# Exploring a minibinder for an archaeal winged helix-turn-helix regulator

The target is a winged helix-turn-helix transcriptional regulator from Archaea.

Target sequence: MIVTKNVFFAISDPTRRAVLDLLAGGSRTAGAIAARFPRLTQPGISKHLKVLRDTKLVDVTVRAQERIYTIKPQGLAELYEWVAKYQAMWPDTLEALEHYLDARAAGEKARRKKR

Starting binder sequence: ETVVERALRIISRVKREARERGESLEEARERFGRAAERIAREHGNPEVADLMAIVWRLEPVILAALQ

This is the structural model for those sequences.
Amino acid sequence: MIVTKNVFFAISDPTRRAVLDLLAGGSRTAGAIAARFPRLTQPGISKHLKVLRDTKLVDVTVRAQERIYTIKPQGLAELYEWVAKYQAMWPDTLEALEHYLDARAAGEKARRKKR
Amino acid sequence: ETVVERALRIISRVKREARERGESLEEARERFGRAAERIAREHGNPEVADLMAIVWRLEPVILAALQ
């Protein structure tokens, strides 16, 4: 799916994921975002923000001549559409992943008892 | 509970248990990613590993969508 591939591209970069993690704590100005990535140039951070905006994962508003970035969940629409195509097949696999986690937790508890 | 919500709950659990063990989130992501790829392949649903990787990366956006 073309939109899903665009979202995959957007989140393939660790800087863009770090920006999303930062915005999870609330909206921030472009300056506040840039301050968290001092090794990037201004054009470099602006390019990352444009990718996130173009894929609809963040939104930008202008207030008092500042750009304010906010997470925009509407960019998830194509992910949900992709999931819907396979939804009947996936619950058993998700259950198997949960059983894997249960087995790890049980093994860790048993190792602690043997100490 | 939707498939995306269940995937998010699994990811949150992996992260919580990694912290309890003193495992970094990057180590946990790589370890769980390998397990998810193996299990998804064994069940004939390799795309589930892609779902888990996507949900790991989009957690902040998905959580915002659920508010």

All structures and binding outcomes here are computed predictions rather than measurements.

## Candidate 1

What would you expect if R6L were applied to the binder? Expect roughly unchanged binding, so the starting design remains the baseline.

Arg6, in the binder's first helix, rests against target Leu94 and forms a salt bridge with target Glu98. Leucine keeps the nonpolar contact but cannot pair with a charge. That bridge appears dispensable, though small packing shifts elsewhere may compensate.

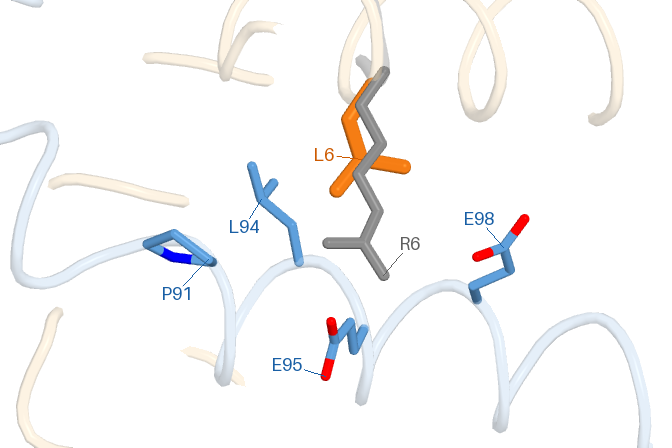
R6L near target Leu94 and Glu98, with the old side chain gray, the new one orange and target residues blue. The close-ups each come from a single predicted structure, whose polar contacts are dashed; the text goes by what most predictions agree on, which may be fewer bonds.

## Candidate 2

Does F32S + E47D + A64I cost us anything in binding? Yes, predicted binding falls sharply, and the baseline stays.

Binder Phe32, in the second helix, lies against target Leu97 and Leu101. In the binder's third helix, Glu47 meets target Trp82 and Trp90, while Ala64 only grazes target Ile71. The candidate has no reliable bound structure, and this result alone cannot tell us which replacement is responsible.

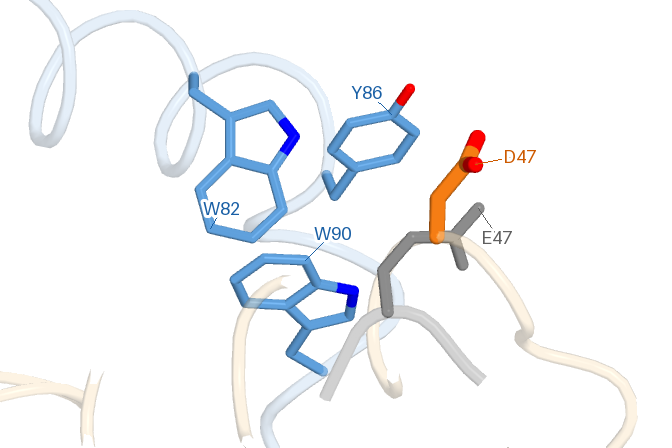
E47D, laid onto the earlier design's pose, beside target Trp82, Tyr86 and Trp90.

## Candidate 3

How does I54V change binding? It erodes predicted binding severely and is dropped.

Ile54, in the binder's third helix, sits in a hydrophobic patch formed by target Phe8, Ile11, Leu79 and Trp82. Valine is similarly branched but one carbon shorter. No convincing complex emerges, which suggests that even a little empty space here is costly.

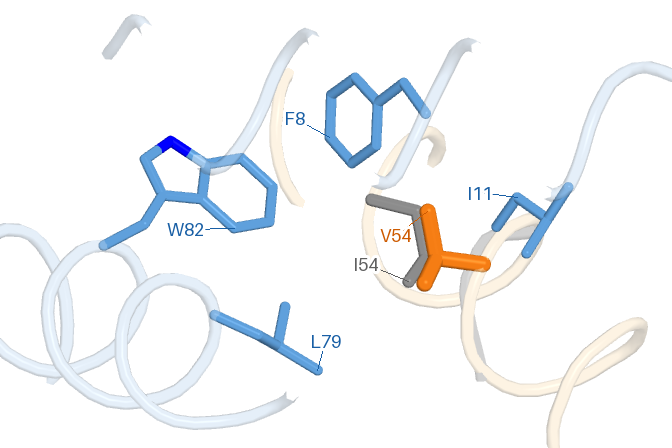
I54V, laid onto the earlier design's pose, among target Phe8, Ile11, Leu79 and Trp82.

## Candidate 4

Is complex formation favoured or disfavoured by I54F? Strongly disfavoured in the prediction, so the baseline stands.

Phenylalanine keeps binder position 54 hydrophobic, but presents a broad, rigid ring to the patch around target Phe8 and Trp82. The model finds no dependable placement for the binder. Since both smaller and larger side chains fare badly, shape probably matters as much as oiliness.

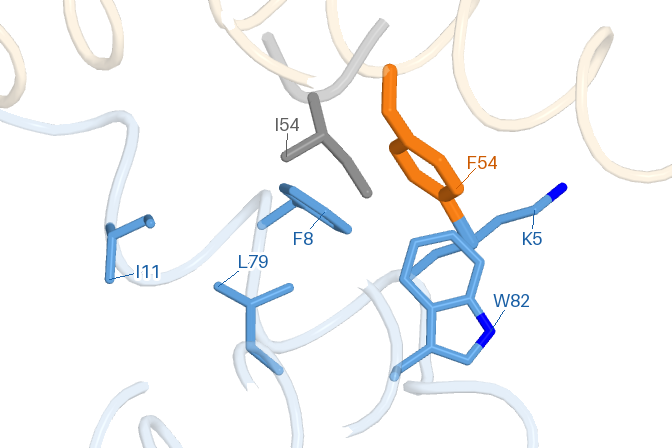
I54F with target Lys5, Phe8, Ile11, Leu79 and Trp82.

## Candidate 5

Is I54R a gain-of-affinity replacement? No, computed affinity drops steeply, and the binder keeps Ile54.

Arginine would bring a long, charged side chain to the same nonpolar patch, where none of isoleucine's neighbours offers an opposite charge. The bound arrangement is again uncertain. Poor fit and the cost of burying a charge could both contribute.

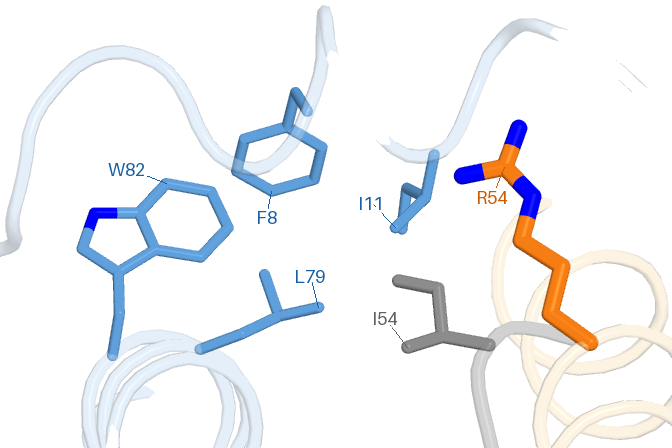
I54R with target Phe8, Ile11, Leu79 and Trp82.

## Candidate 6

What would you expect from L51M? Expect much weaker binding, leaving the baseline in place.

Leu51, a turn away from Ile54 on the binder, lies against target Trp82 and Trp90. Methionine is also hydrophobic, but unbranched and more flexible, and may sit less firmly against those rings. That is only a guess, as there is no trustworthy complex to inspect.

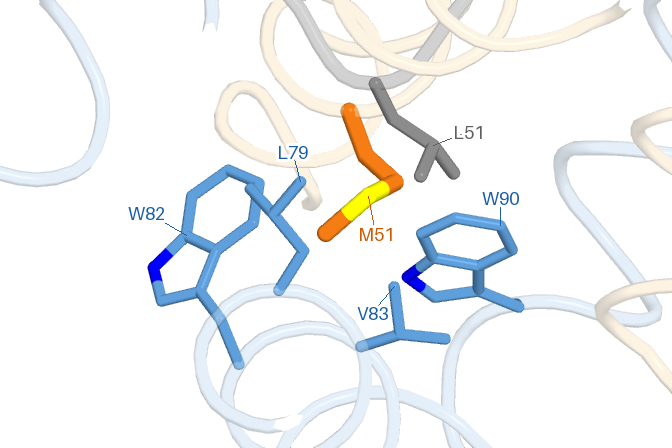
L51M near target Leu79, Trp82, Val83 and Trp90.

## Candidate 7

Does I10A + V48A + L58K cost any binding? Yes, the predicted loss is large, and none of these is kept.

Binder Ile10 contacts target Leu94 and Glu98, binder Val48 meets target Trp90 and Thr93, and binder Leu58 touches target Ile11 and Leu57. The alanines remove packing surface, while lysine brings a charge to nonpolar neighbours. Any of these could explain why the binder no longer settles clearly on the target.

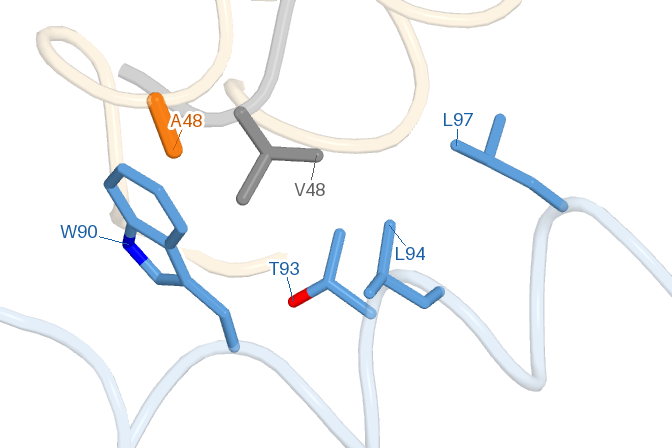
V48A, laid onto the earlier design's pose, near target Trp90, Thr93, Leu94 and Leu97.

## Candidate 8

What does V3T + R38M + V48A do to binding? It erodes modelled binding heavily, so the baseline is unchanged.

Val3, early in the binder's first helix, nestles against target Val83, Gln87 and Trp90, and threonine makes that position more polar. Binder Arg38, in the second helix, merely brushes target Tyr100. No credible complex results. V48A, which trims a contact with target Trp90, is shared with the previous candidate, making it a suspect, though it is not tested alone.

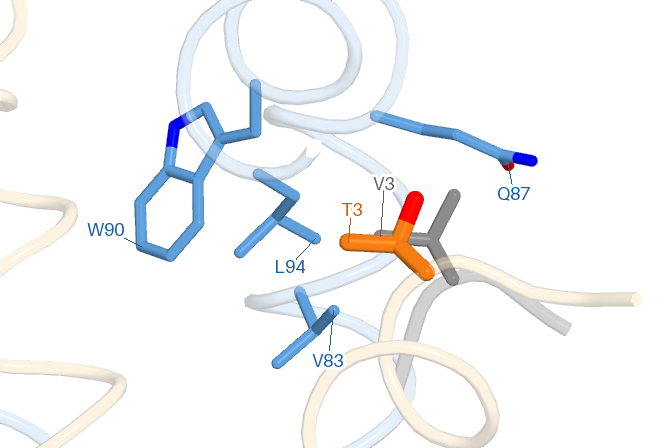
V3T near target Val83, Gln87, Trp90 and Leu94.

## Candidate 9

Is complex formation favoured or disfavoured by R9G + L51Y + R57D? Neither, as predicted binding is about the same, and the baseline stays.

Glycine removes binder Arg9's salt bridge to target Glu98. Binder Tyr51 keeps leucine's contact with target Trp90 and trades Trp82 for Val83. Binder Asp57 loses arginine's contact with target Ile11 but still touches Arg17, now without a like charge. Binder Val3 also gains a backbone hydrogen bond to target Gln87.

Gains and losses may cancel. In this company, position 51 accepts an aromatic ring, so methionine's poor showing is unlikely to reflect size alone.

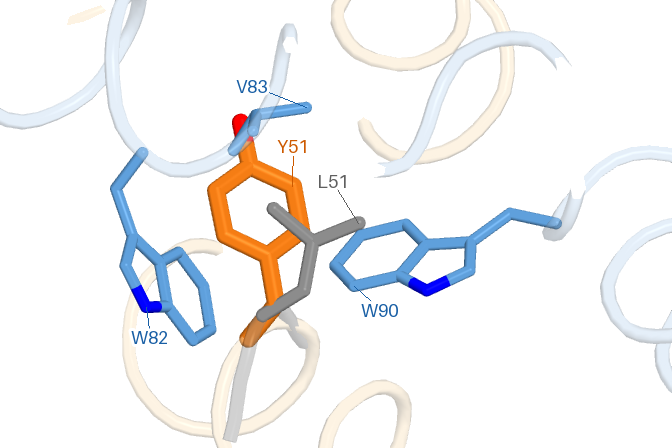
L51Y with target Trp82, Val83 and Trp90.

## Candidate 10

Does E47W raise affinity? No, it greatly reduces predicted affinity and is set aside.

Glu47, near the start of the binder's third helix, lies against target Trp82 and Trp90, presumably through its carbon chain. Another tryptophan might seem a natural partner, but no well-defined complex forms. The large ring may simply not fit.

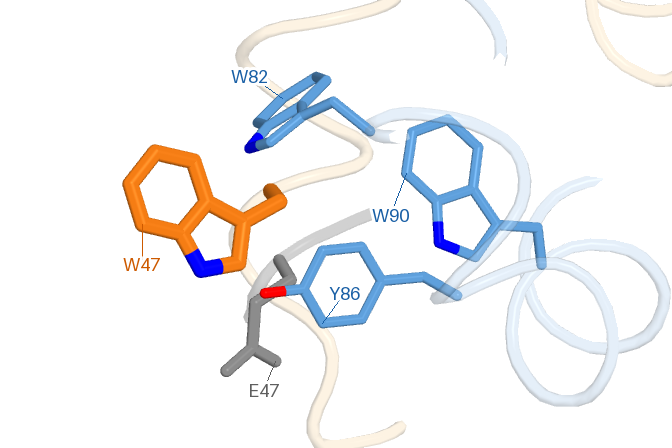
E47W beside target Trp82, Tyr86 and Trp90.

## Candidate 11

What would you expect if the binder carried V4A? Expect far weaker binding, so the baseline keeps valine.

Binder Val4, in the first helix, leans on target Tyr80 and Val83. Alanine's lone methyl group would struggle to reach them, and the binder's placement becomes doubtful. This position seems to need more hydrophobic bulk than alanine offers.

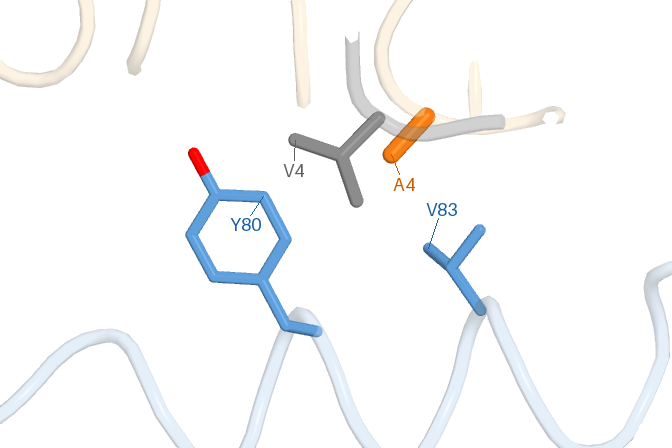
V4A near target Tyr80 and Val83.

## Candidate 12

Does V48E + L58A + V61I cost us binding? Yes, much of it is predicted to be lost, and the baseline holds.

All three lie in the binder's third helix. Glutamate puts a charge where Val48 meets target Trp90, and alanine withdraws Leu58's bulk from target Ile11 and Leu57. Isoleucine enlarges Val61, which already touches target Leu20, Ile71 and Leu76. Their effects cannot be separated, and no reliable structure shows what gives way.

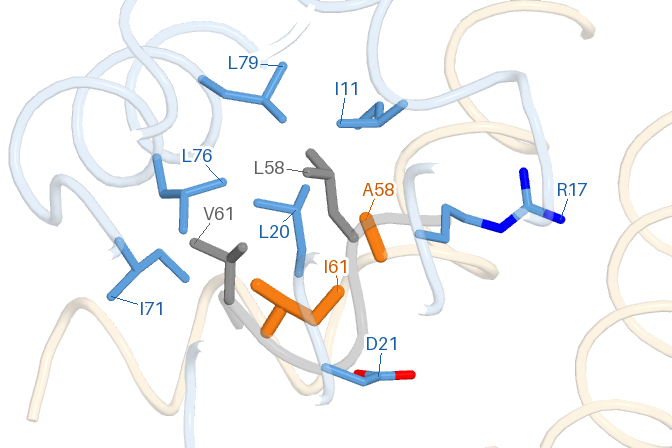
V61I and L58A near target Ile11, Arg17, Leu20, Ile71 and Leu76.

## Candidate 13

How does E47D alone change binding? It erodes computed binding sharply and is not carried forward.

Aspartate keeps binder Glu47's charge on a shorter stem, plausibly leaving less carbon surface for target Trp82 and Trp90. The complex is poorly defined. This replacement is enough to account for candidate 2, so that result says little about F32S or A64I.

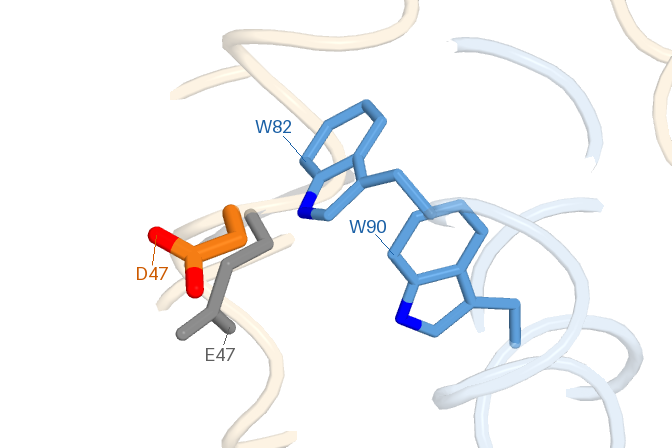
E47D, laid onto the earlier design's pose, beside target Trp82 and Trp90.

## Candidate 14

Is complex formation favoured or disfavoured by V4L + R31W + R57A? Favoured in the prediction, and this candidate becomes the baseline.

Binder Leu4 keeps target Tyr80 and reaches Leu79 in place of Val83. In the binder's second helix, Arg31 sits close to the likewise positive target Arg104, whereas Trp31 lies against that arginine and adds Tyr100 and Leu101. Binder Ala57 retains contact with target Ile11 and Arg17 while removing another pairing of positive charges.

Less repulsion and broader packing probably help, but no single replacement can take the credit.

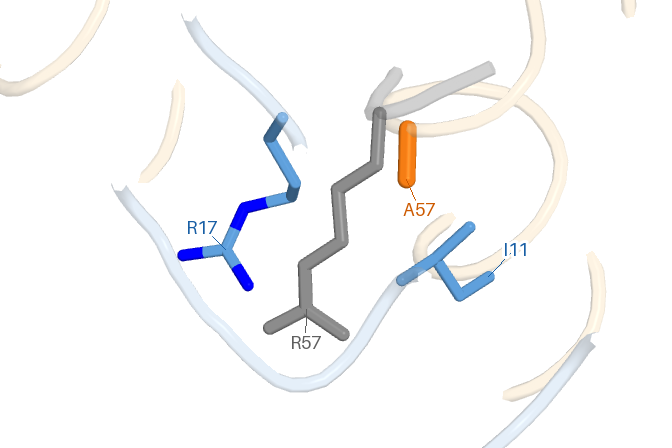
R57A beside target Ile11 and Arg17.

## Candidate 15

Is E47P a gain-of-affinity replacement? Yes, predicted affinity improves, and it joins the baseline.

Binder Pro47 touches target Trp82 and Trp90, just as glutamate does. Nearby, binder Asn45 shifts its packing from target Trp90 to Thr93, and binder Val3 loses target Gln87 and Pro91. These contacts do not explain the gain by themselves. Proline often suits the start of a helix, and its compact, uncharged ring may fit the tryptophans better than aspartate's charge or tryptophan's bulk.

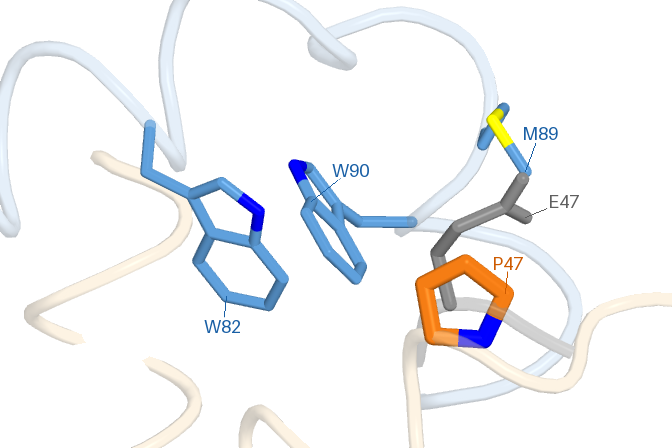
E47P beside target Trp82, Met89 and Trp90.

## Candidate 16

What would you expect from R9E? Expect roughly unchanged binding, so the baseline retains Arg9.

Reversing this charge in the binder's first helix breaks the salt bridge with target Glu98, and Glu9 makes no lasting target contact. Binder Arg6 meanwhile packs against that target glutamate. As candidate 9 also suggests, the Arg9 bridge seems to contribute little.

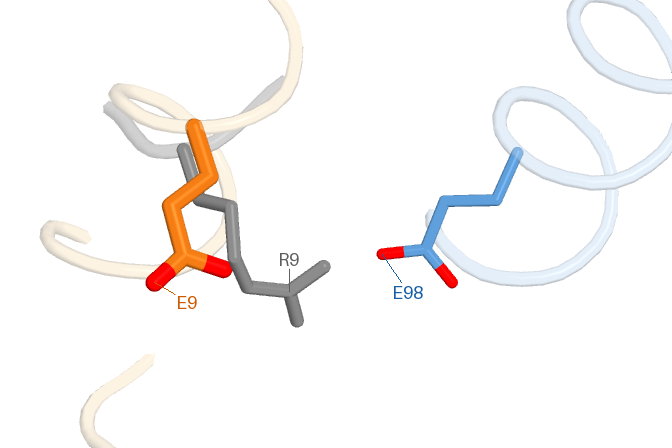
R9E near target Glu98.

## Candidate 17

Does F32Q cost us anything in binding? No, it is predicted to gain binding and enters the baseline.

Binder Phe32 contacts target Leu97 and Leu101, while Gln32 has no consistent target partner. Elsewhere, binder Ile10 reaches target Leu97, binder Arg38 takes over from Ile39 against target Tyr100, and binder loop residue Glu23 forms a salt bridge with target Arg104. Binder Asn45 loses its hydrogen bond to target Thr93, and binder Val48 leaves target Trp90.

The benefit looks indirect: removing the ring may let neighbouring residues settle more favourably.

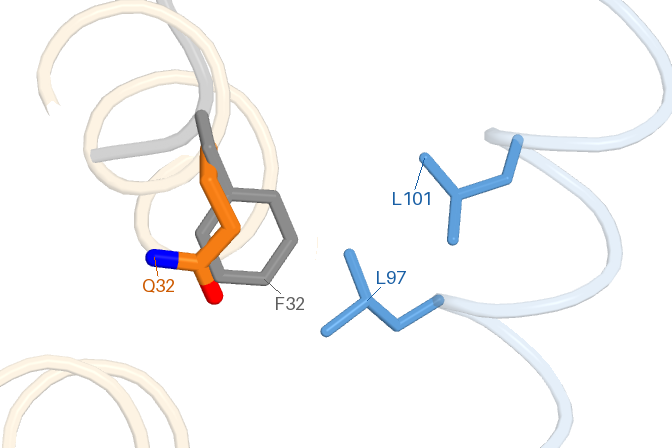
F32Q near target Leu97 and Leu101.

## Candidate 18

How does E23F + Q32H + V61K change binding? It erodes predicted binding drastically, and the baseline stays.

Phenylalanine removes binder Glu23's bridge to target Arg104, and histidine returns a ring to binder position 32. Lysine puts a charge where binder Val61 sits among target Leu20, Leu57, Ile71, Pro73 and Leu76. That mismatch is a likely culprit, but the replacements come together and yield no dependable complex.

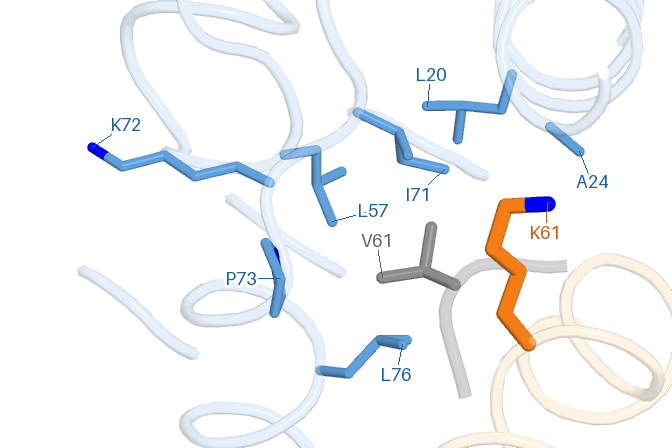
V61K among target Leu20, Leu57, Ile71, Pro73 and Leu76.

## What does this target want from a binder?

The best design overall is candidate 17, carrying V4L + R31W + F32Q + E47P + R57A. It is predicted to bind far better than the starting design, with a confidently modelled interface.

Final binder sequence: ETVLERALRIISRVKREARERGESLEEAREWQGRAAERIAREHGNPPVADLMAIVWALEPVILAALQ

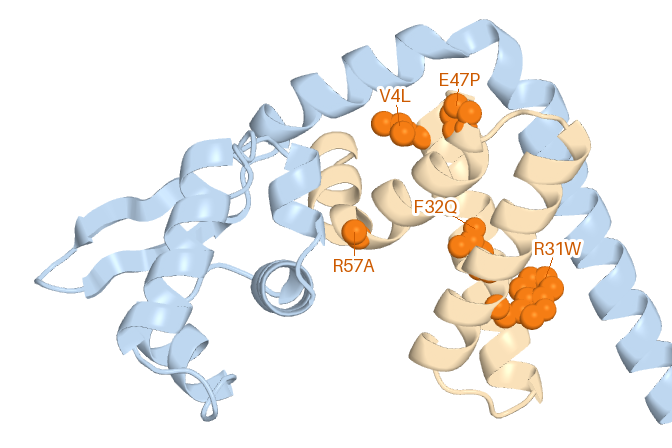
The final complex, with the target pale blue, the binder pale orange and side chains that differ from the start as orange spheres.

The predictions favour closely fitted hydrophobic packing, especially along the binder's third helix. They prefer isoleucine at binder position 54, against target Phe8, Ile11, Leu79 and Trp82, and proline at 47, beside the target's tryptophans. Leucine suits binder position 51, with tyrosine tolerated in one combination. Binder Val48, Leu58 and Val61 appear worth keeping nonpolar, although that evidence comes from combined replacements.

On the other binder helices, the predictions favour valine or leucine at 4, facing target Tyr80, and glutamine over phenylalanine at 32. Tryptophan at 31 and alanine at 57 belong to a favourable combination that removes positive charges near target Arg104 and Arg17. The salt bridges from binder Arg6 and Arg9 each seem optional.

The predictions argue against charges in the hydrophobic patches, alanine at binder position 4, and aspartate or tryptophan at 47. Even mild-looking replacements such as I54V and L51M are best avoided, because this surface appears to care about exact shape.